# Minibinder edits against a MarR-type HTH protein

A glycine in one of the target's loops marked the edge of this site, offering its backbone for hydrogen bonds beside a stretch of hydrophobic and charged helical surface. The target was an HTH marR-type domain-containing protein from Rhodobacterales, and the binder was a three-helix design of 64 residues. All structures and binding effects here came from computation, not experiment.

Target sequence: MTQPPVKPTYNGKTYRDIVDEHLRNSRVPAGAGEALVMLDQTLFQMSRQVLKGDLVAAFLRQEDCGLEPAVFQGLAAVVRVANGVGRPAPAQPTVGSLAEELSIDPSRASRIAAALIEKGYVRRAAAQDDGRKSVLEITARGGALLQAFFRFKWQRLVGIFEDWSEEEITTFSRLLGRYAGSLTPTGGGGT

Starting binder: MTLDEAILLLMFFIAKASKDPNGQEKAKDFLKKLKEDNPEFSEEDKEELAEAYRNLLFMFFTPP

Here is the predicted structure of the unmutated complex.
């Protein structure tokens, strides 16, 4: 009989029972139930990994440099602003542009900038158009750390797919892209 | 939409946008739209989505 109740209860129906009911009322093959449940669980785990920033955390542990992930994200943000990566044009990074880039409040951005400067990854400089303005510049040490992360990321990514066939990689990329396209909300103005 | 679905959608959008010269601005607009379209998200949910956004910008927009 019963499992212990989970709040809220579903009148004795399990999560899987609910999934199976939906499949019976759809054009989705009835035999796909187990695969869909496993897929749902896998996608949930992937979203948790993105939220936790597990790759960045793993890199920072390996480097043992005492840098918090949020501070390291700030280093990358300084470079993105300075070089115009994914932006219309390069700009001189400031604490303000760091706050905007990371979508954080100014006091948090100020603490991140201070930590980067204290550790020698970033330095203050005078703005070209106003010597009273302070801009942030990446140092050679900061650049080297980002390059090391880029190598770490790609080595790990390639390692995941080393025993996959070309067809498997291509099919996975296509199917995942199709799934991702289907997640787009039906018209933002569709009310 | 669940928070986890929004995080995955954000990941796929940012990965595609990384090839666009204005991709980061488009990603920022998309994050704003996700929050607006999901008013049921708690303040904690919105902060988690912003954290995912920051992780994804790092992953897809940081040059070699």
């Amino acid at each position: 009989m019963t499992q212990p109740p989970v709040k809220p209860t579903y009148n004795g129906k399990t999560y899987r029972d609910i999934v199976d009911e939906h499949l019976r009322n759809s054009r989705v093959p009835a035999g796909a139930g187990e695969a869909l449940v496993m897929l749902d669980q896998t996608l949930f785990q992937m979203s948790r990994q993105v939220l936790k920033g597990d790759l960045v955390a793993a890199f920072l542990r390996q480097e043992d440099c005492g840098l918090e992930p949020a501070v390291f994200q700030g280093l990358a943000a300084v470079v993105r602003v300075a070089n115009g990566v994914g932006r219309p044009a390069p700009a001189q990074p400031t604490v303000g542009s760091l706050a905007e880039e990371l979508s954080i409040d100014p006091s948090r951005a100020s603490r991140i900038a201070a930590a980067l400067i204290e550790k020698g990854y970033v330095r203050r400089a005078a703005a070209q158009d106003d010597g009273r303005k302070s801009v942030l510049e990446i140092t050679a040490r900061g650049g080297a750390l980002l390059q090391a992360f880029f190598r770490f990321k790609w080595q790990r990514l390639v390692g995941i797919f080393e025993d996959w066939s070309e067809e498997e990689i291509t099919t996975f990329s296509r199917l995942l892209g199709r799934y991702a396209g289907s997640l787009t909300p039906t018209g933002g103005g569709g009310t | 939409m669940t928070l986890d679905e929004a995080i995955l959608l954000l990941m796929f959008f940012i990965a595609k946008a990384s090839k666009d010269p204005n991709g980061q601005e488009k990603a920022k607009d998309f994050l704003k739209k996700l929050k607006e379209d999901n008013p049921e998200f708690s303040e904690e949910d919105k902060e988690e989505l912003a954290e995912a956004y920051r992780n994804l910008l790092f992953m897809f927009f940081t040059p070699p």

## Pro64→Leu

The binder's last residue, Pro64, rested on target Phe150. Swapped into the starting design, leucine did not appreciably alter predicted binding. It lay against target Leu146 and Gln147 while binder Thr62 and Pro63 took over Phe150, so the tail apparently traded one arrangement for another.

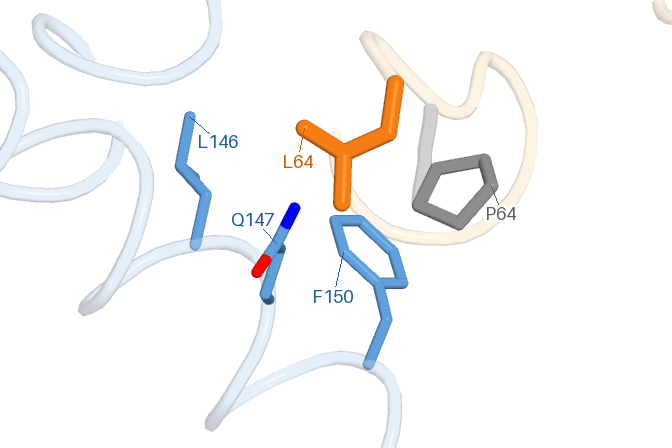
Pro64→Leu with target Leu146, Gln147 and Phe150, showing the old side chain in gray, the new one in orange and target residues in blue. Only one of the repeated predictions is pictured each time, with dashes for its possible hydrogen bonds; only those that persist from model to model count as bonds in the text.

## Asp4→Glu

In binder helix 1, Asp4 touched target Phe44, hydrogen-bonded to Ser47 and formed a salt bridge with Arg48. With glutamate there, the binder was predicted to bind about equally well. The longer acid kept Phe44 and the salt bridge but left Ser47, suggesting that this hydrogen bond was dispensable.

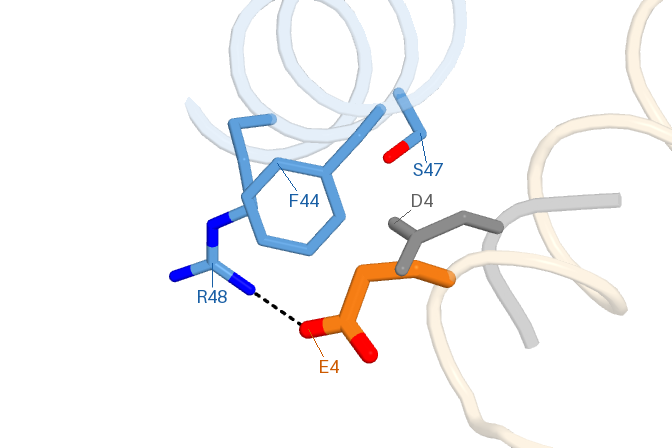
Asp4→Glu with target Phe44, Ser47 and Arg48.

## Phe12→Tyr

Phe12, also in helix 1, sat against target Leu176 and Ala180. The computed outcome of Phe12→Tyr was a loss. The ring shifted from Leu176 toward Gly181, perhaps because its added hydroxyl suited the nonpolar patch poorly.

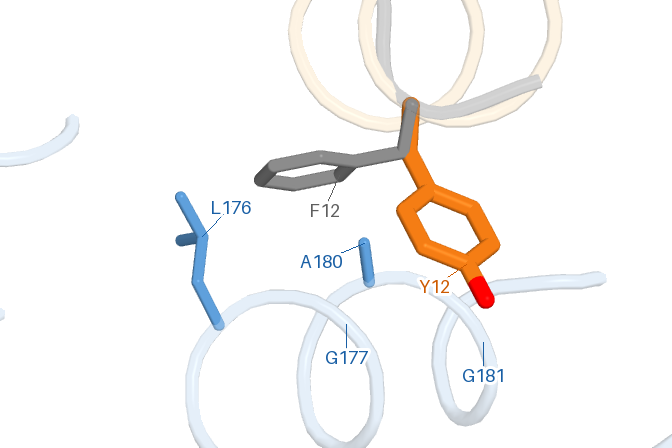
Phe12→Tyr with target Leu176, Gly177, Ala180 and Gly181.

## Leu56→Ala

Leu56 in binder helix 3 leaned on target Val50. Changing it to alanine greatly boosted predicted binding. Alanine made no lasting target contact, but along the same helix binder Glu51 gained a hydrogen bond to target Gln73, and Tyr53 reached target Ser103. Removing bulk may have let the helix settle better. This mutant became the best design so far.

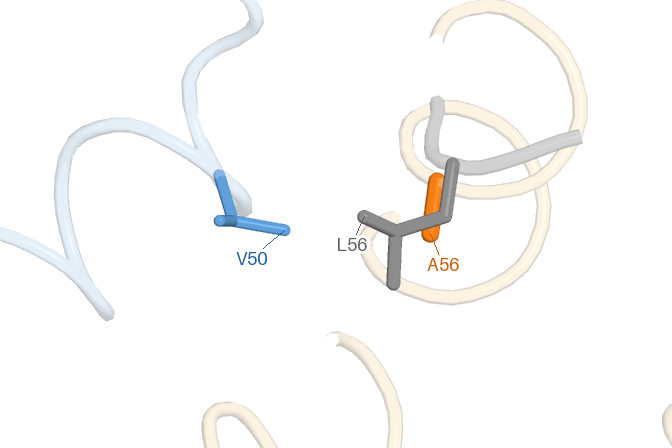
Leu56→Ala with target Val50.

## Asp4→Tyr

This edit replaced the binder aspartate that engaged target Phe44, Ser47 and Arg48. The mutant was expected to bind about as well as the best design so far. Tyrosine hydrogen-bonded to target Asp40 and covered Leu43 and Phe44, which plausibly offset the lost salt bridge.

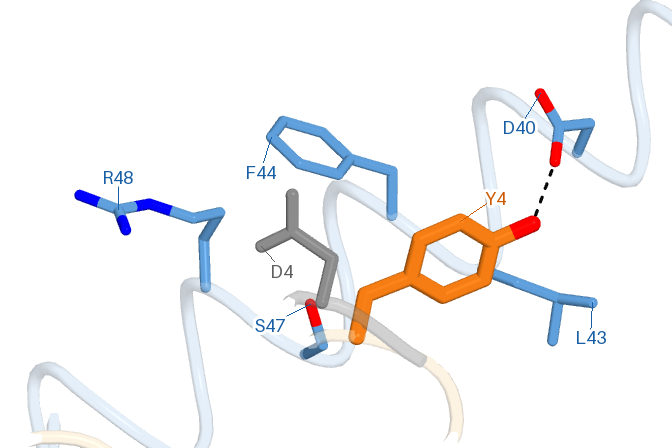
Asp4→Tyr with target Asp40, Leu43, Phe44, Ser47 and Arg48.

## Arg54→Gln

Arg54 in helix 3 lay across target Leu102 and Ile104 and hydrogen-bonded to the Leu102 backbone, close to the like charge of target Arg108. The outcome for modelled binding was a large loss. Glutamine kept Leu102 but missed Ile104, and binder Glu47 lost its salt bridge to Arg108. Arginine's reach seemed to outweigh any repulsion.

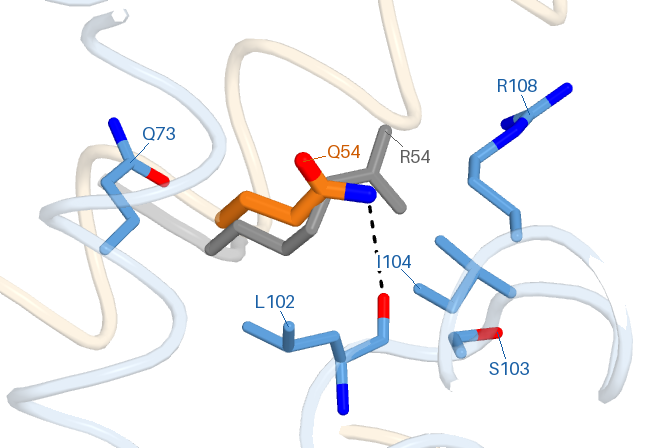
Arg54→Gln with target Gln73, Leu102, Ser103, Ile104 and Arg108.

## Asn55→Asp

Binder Asn55 hydrogen-bonded to target Gln73 and to the backbone of Val50 and Leu51. Substituting aspartate severely impaired predicted binding. Only the Gln73 bond survived, and binder Ile7 lost its hold on target Ser47 and Val50. An amide can donate hydrogen bonds to backbone carbonyls and a carboxylate cannot, which probably explained the drop.

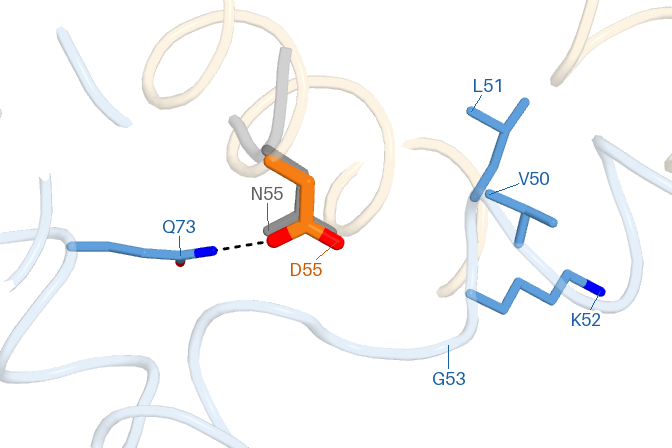
Asn55→Asp with target Val50, Leu51, Lys52, Gly53 and Gln73.

## Glu47→Lys

Glu47 in helix 3 formed a salt bridge with target Arg108. With lysine in its place, the binder was predicted to bind far worse. Lysine found no stable partner and no other contacts changed, pointing to the lost charge pair as the likely cause.

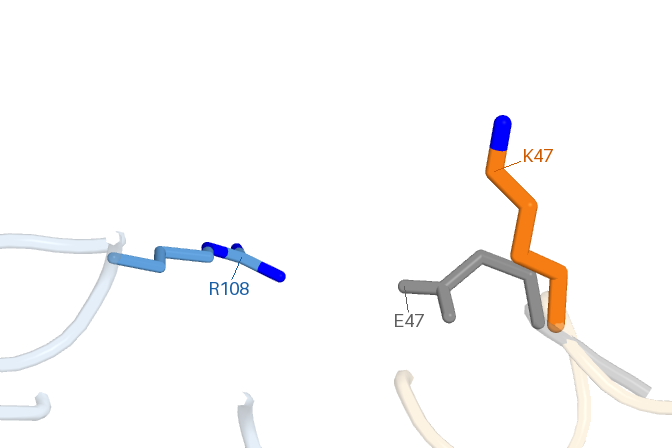
Glu47→Lys with target Arg108.

## Pro64→Thr

In the best design so far, binder Pro64 only grazed target Asn83 and Val85. The computed outcome of threonine was essentially no change. It brushed the same residues, consistent with a loosely held chain end.

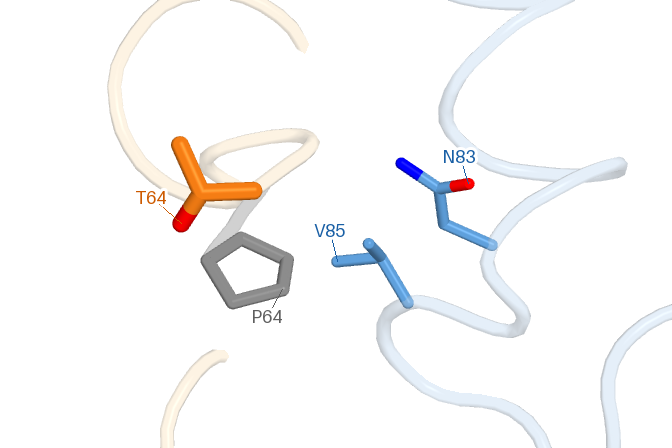
Pro64→Thr with target Asn83 and Val85.

## Ile7→Val

Ile7 in helix 1 met target Ser47, Val50 and Leu51. Trimming it to valine left predicted binding about the same. Valine reached all three, so the extra carbon seemed unnecessary.

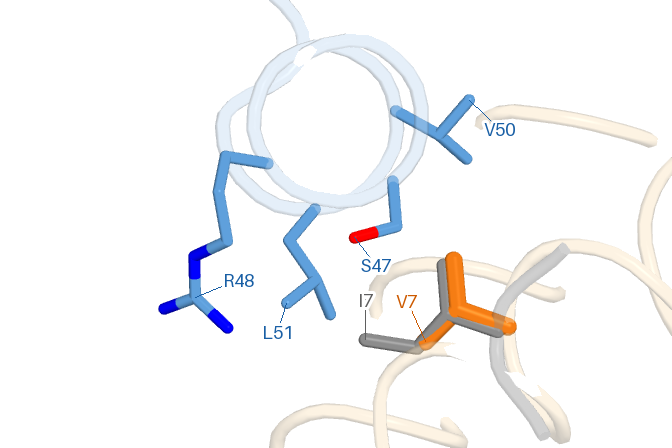
Ile7→Val with target Ser47, Arg48, Val50 and Leu51.

## Gln24→Phe/Phe30→Tyr/Glu48→Asp

Gln24 in binder helix 2 made a backbone hydrogen bond with target Gly86 and touched Arg87 and Glu101. Binder Phe30 had no regular target contact, while Glu48 paired with target Arg48 and touched Leu51. With all three edits, the binder was predicted to bind better.

Phe24 kept the glutamine's contacts and added target Glu100, Tyr30 stayed off the interface, and Asp48 kept Leu51 but gave up the salt bridge. The ring's broader packing may have helped, but no edit was tested alone. All three were carried forward.

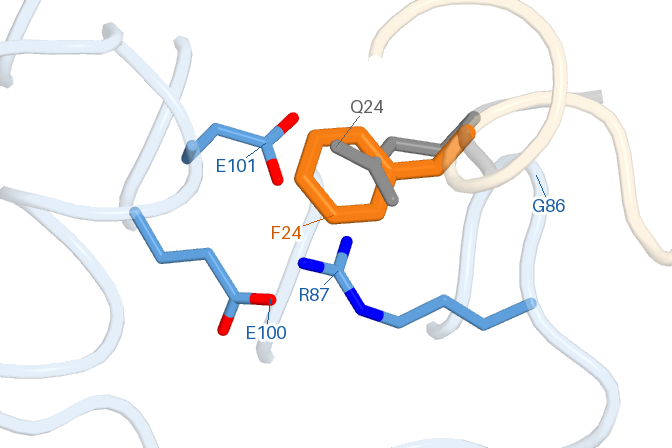
Gln24→Phe with target Gly86, Arg87, Glu100 and Glu101.

## Arg54→Thr

Binder Arg54 now touched target Gln73, Leu102 and Ile104 and hydrogen-bonded to the backbone of Leu102 and Ser103. The outcome of threonine for modelled binding was a large loss. It retained Gln73 and the Leu102 bond but reached neither Ser103 nor Ile104. As with glutamine, binder Glu47 parted from target Arg108, suggesting that a short side chain unsettled the neighborhood.

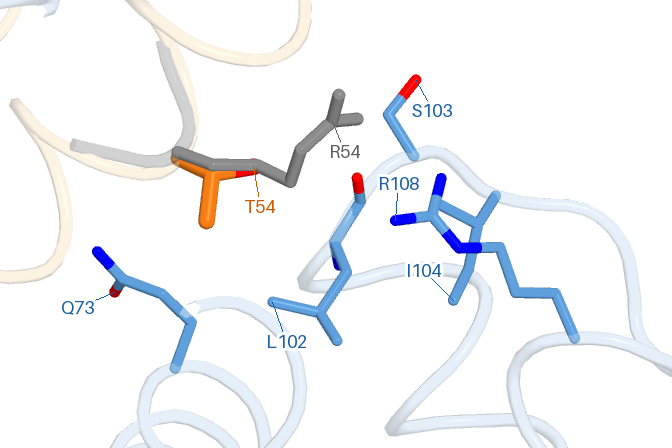
Arg54→Thr with target Gln73, Leu102, Ser103, Ile104 and Arg108.

## Leu9→Ala

Leu9 in helix 1 contacted target Leu183. The change to alanine made little difference to predicted binding. Alanine still touched Leu183, so a methyl group apparently sufficed.

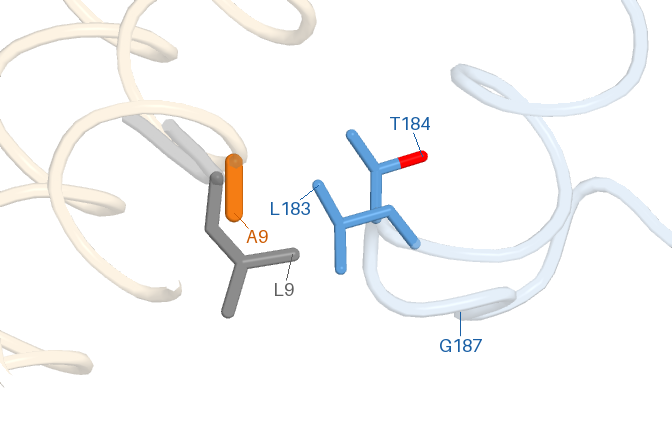
Leu9→Ala with target Leu183, Thr184 and Gly187.

## Arg54→Tyr

Here a ring replaced the binder arginine that spanned target Gln73 and Leu102 through Ile104. The mutant was expected to bind worse. Tyrosine lay against Gln73 and Leu102 but lost Ile104 and both backbone hydrogen bonds. Binder Glu47 kept its salt bridge, perhaps explaining why this cost less than glutamine or threonine.

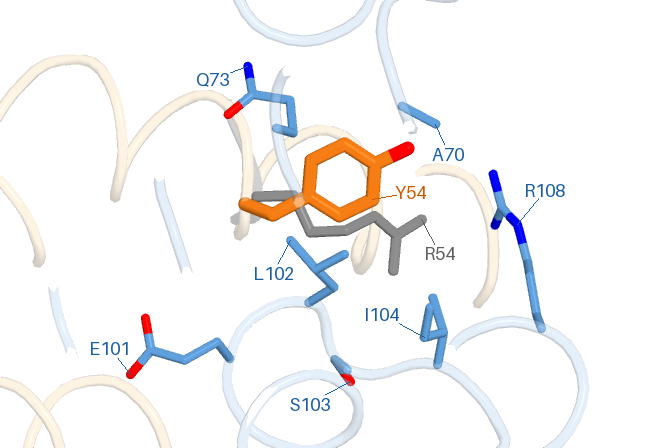
Arg54→Tyr with target Ala70, Gln73, Glu101 through Ile104, and Arg108.

## Leu9→Ala/Asp48→Lys/Tyr53→Phe

Binder Leu9 touched target Leu183, and Asp48 touched target Leu51. Binder Tyr53 hydrogen-bonded to the backbone of target Glu101 and rested on Leu102 and Ser103. The computed outcome of the three edits was a loss.

Ala9 kept its contact, Lys48 brought positive charge near target Arg48, and Phe53 retained only Ser103. Binder Glu47 also lost its salt bridge. Since Leu9→Ala alone had been neutral, the repulsion or the missing hydroxyl was the likelier cause, though the two could not be separated.

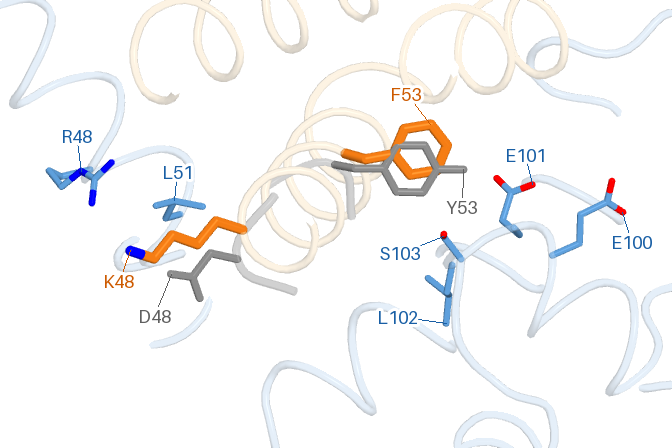
Tyr53→Phe and Asp48→Lys with target Arg48, Leu51 and Glu100 through Ser103.

## Met59→Leu

Met59, at the end of helix 3, touched target Leu55 and Lys153 and hydrogen-bonded to Lys153 through its own backbone. Leucine did not noticeably alter predicted binding. The packing disappeared while the backbone bond remained, implying that the side chain contributed little.

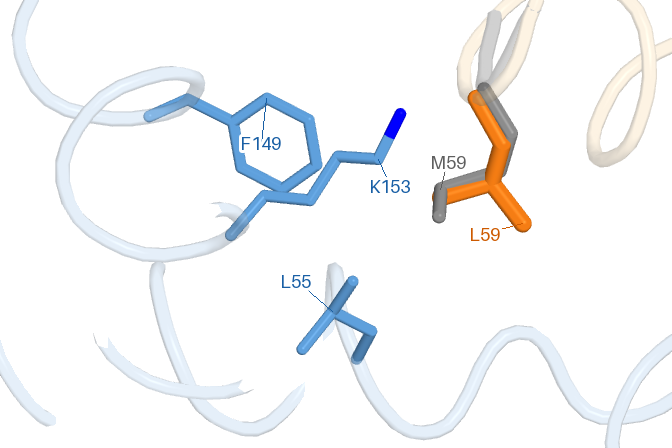
Met59→Leu with target Leu55, Phe149 and Lys153.

## Phe58→Met

Phe58 in helix 3 occupied a largely hydrophobic pocket of target Val56, Phe72, Gln73, Ala76, Leu146, Phe149 and Phe150. With methionine, the binder was predicted to bind better. Met58 no longer reached Leu146 or Phe150, but binder Asn55, Leu57 and Thr62 gained contacts with target Gly53, Arg80 and Phe149, respectively. A flexible chain may have fitted more easily than a rigid ring. This mutant became the best design so far.

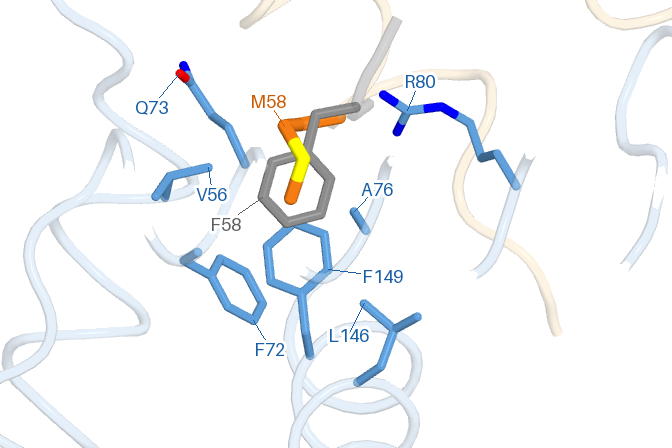
Phe58→Met with target Val56, Phe72, Gln73, Ala76, Arg80, Leu146 and Phe149.

## Phe24→Asn/Asp48→Ser/Ala52→Glu

Binder Phe24 lay on target Gly86, Arg87 and Glu101, Asp48 touched target Leu51, and Ala52 skimmed target Val50 and Leu51. The outcome of these edits for modelled binding was a large loss.

Asn24 kept the loop contacts and hydrogen-bonded to Glu101, Ser48 let go of Leu51, and Glu52 made only glancing contact. Binder Asp4 and Ile7 both left target Ser47, hinting that helix 1 had shifted. The contacts did not single out any one edit.

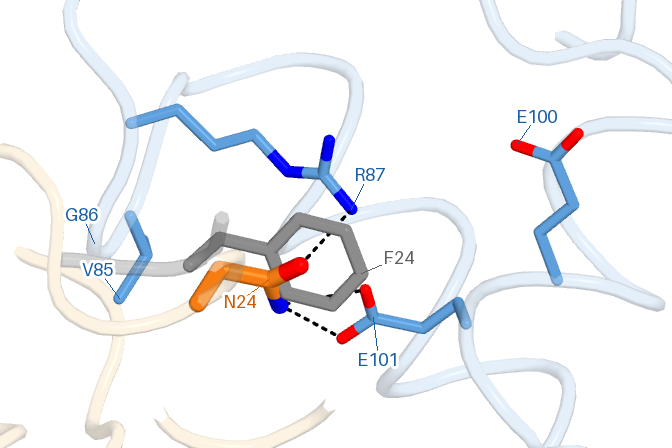
Phe24→Asn with target Val85, Gly86, Arg87, Glu100 and Glu101.

## The final design

The best design overall carried Gln24→Phe/Phe30→Tyr/Glu48→Asp/Leu56→Ala/Phe58→Met. It was predicted to bind far better than the start, with a confidently modelled interface.

Final binder: MTLDEAILLLMFFIAKASKDPNGFEKAKDYLKKLKEDNPEFSEEDKEDLAEAYRNALMMFFTPP

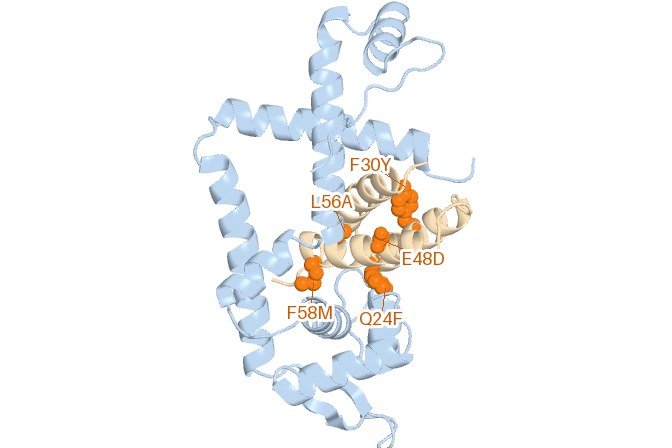
The final complex, with the target in pale blue, the binder in pale orange and side chains that differ from the start as orange spheres.

## What this target wants

The predictions placed most of the weight on binder helix 3. They favored an acid at position 47 for target Arg108, arginine at 54 to span target Leu102 through Ile104, and asparagine at 55 to bond with the backbone of target Val50 and Leu51. They also preferred small alanine to leucine at 56, and flexible methionine to phenylalanine in the pocket at 58.

Elsewhere, the models favored phenylalanine at binder position 12 against target Leu176 and Ala180. Phe24, Asp48 and Tyr53 had support only from combined edits, while positions 4, 7, 9, 59 and 64 tolerated the substitutions tried. The predictions argued against replacing Arg54, putting an acid at 55, adding a hydroxyl at 12, or placing positive charge at 47 and possibly 48, where the binder faced target arginines.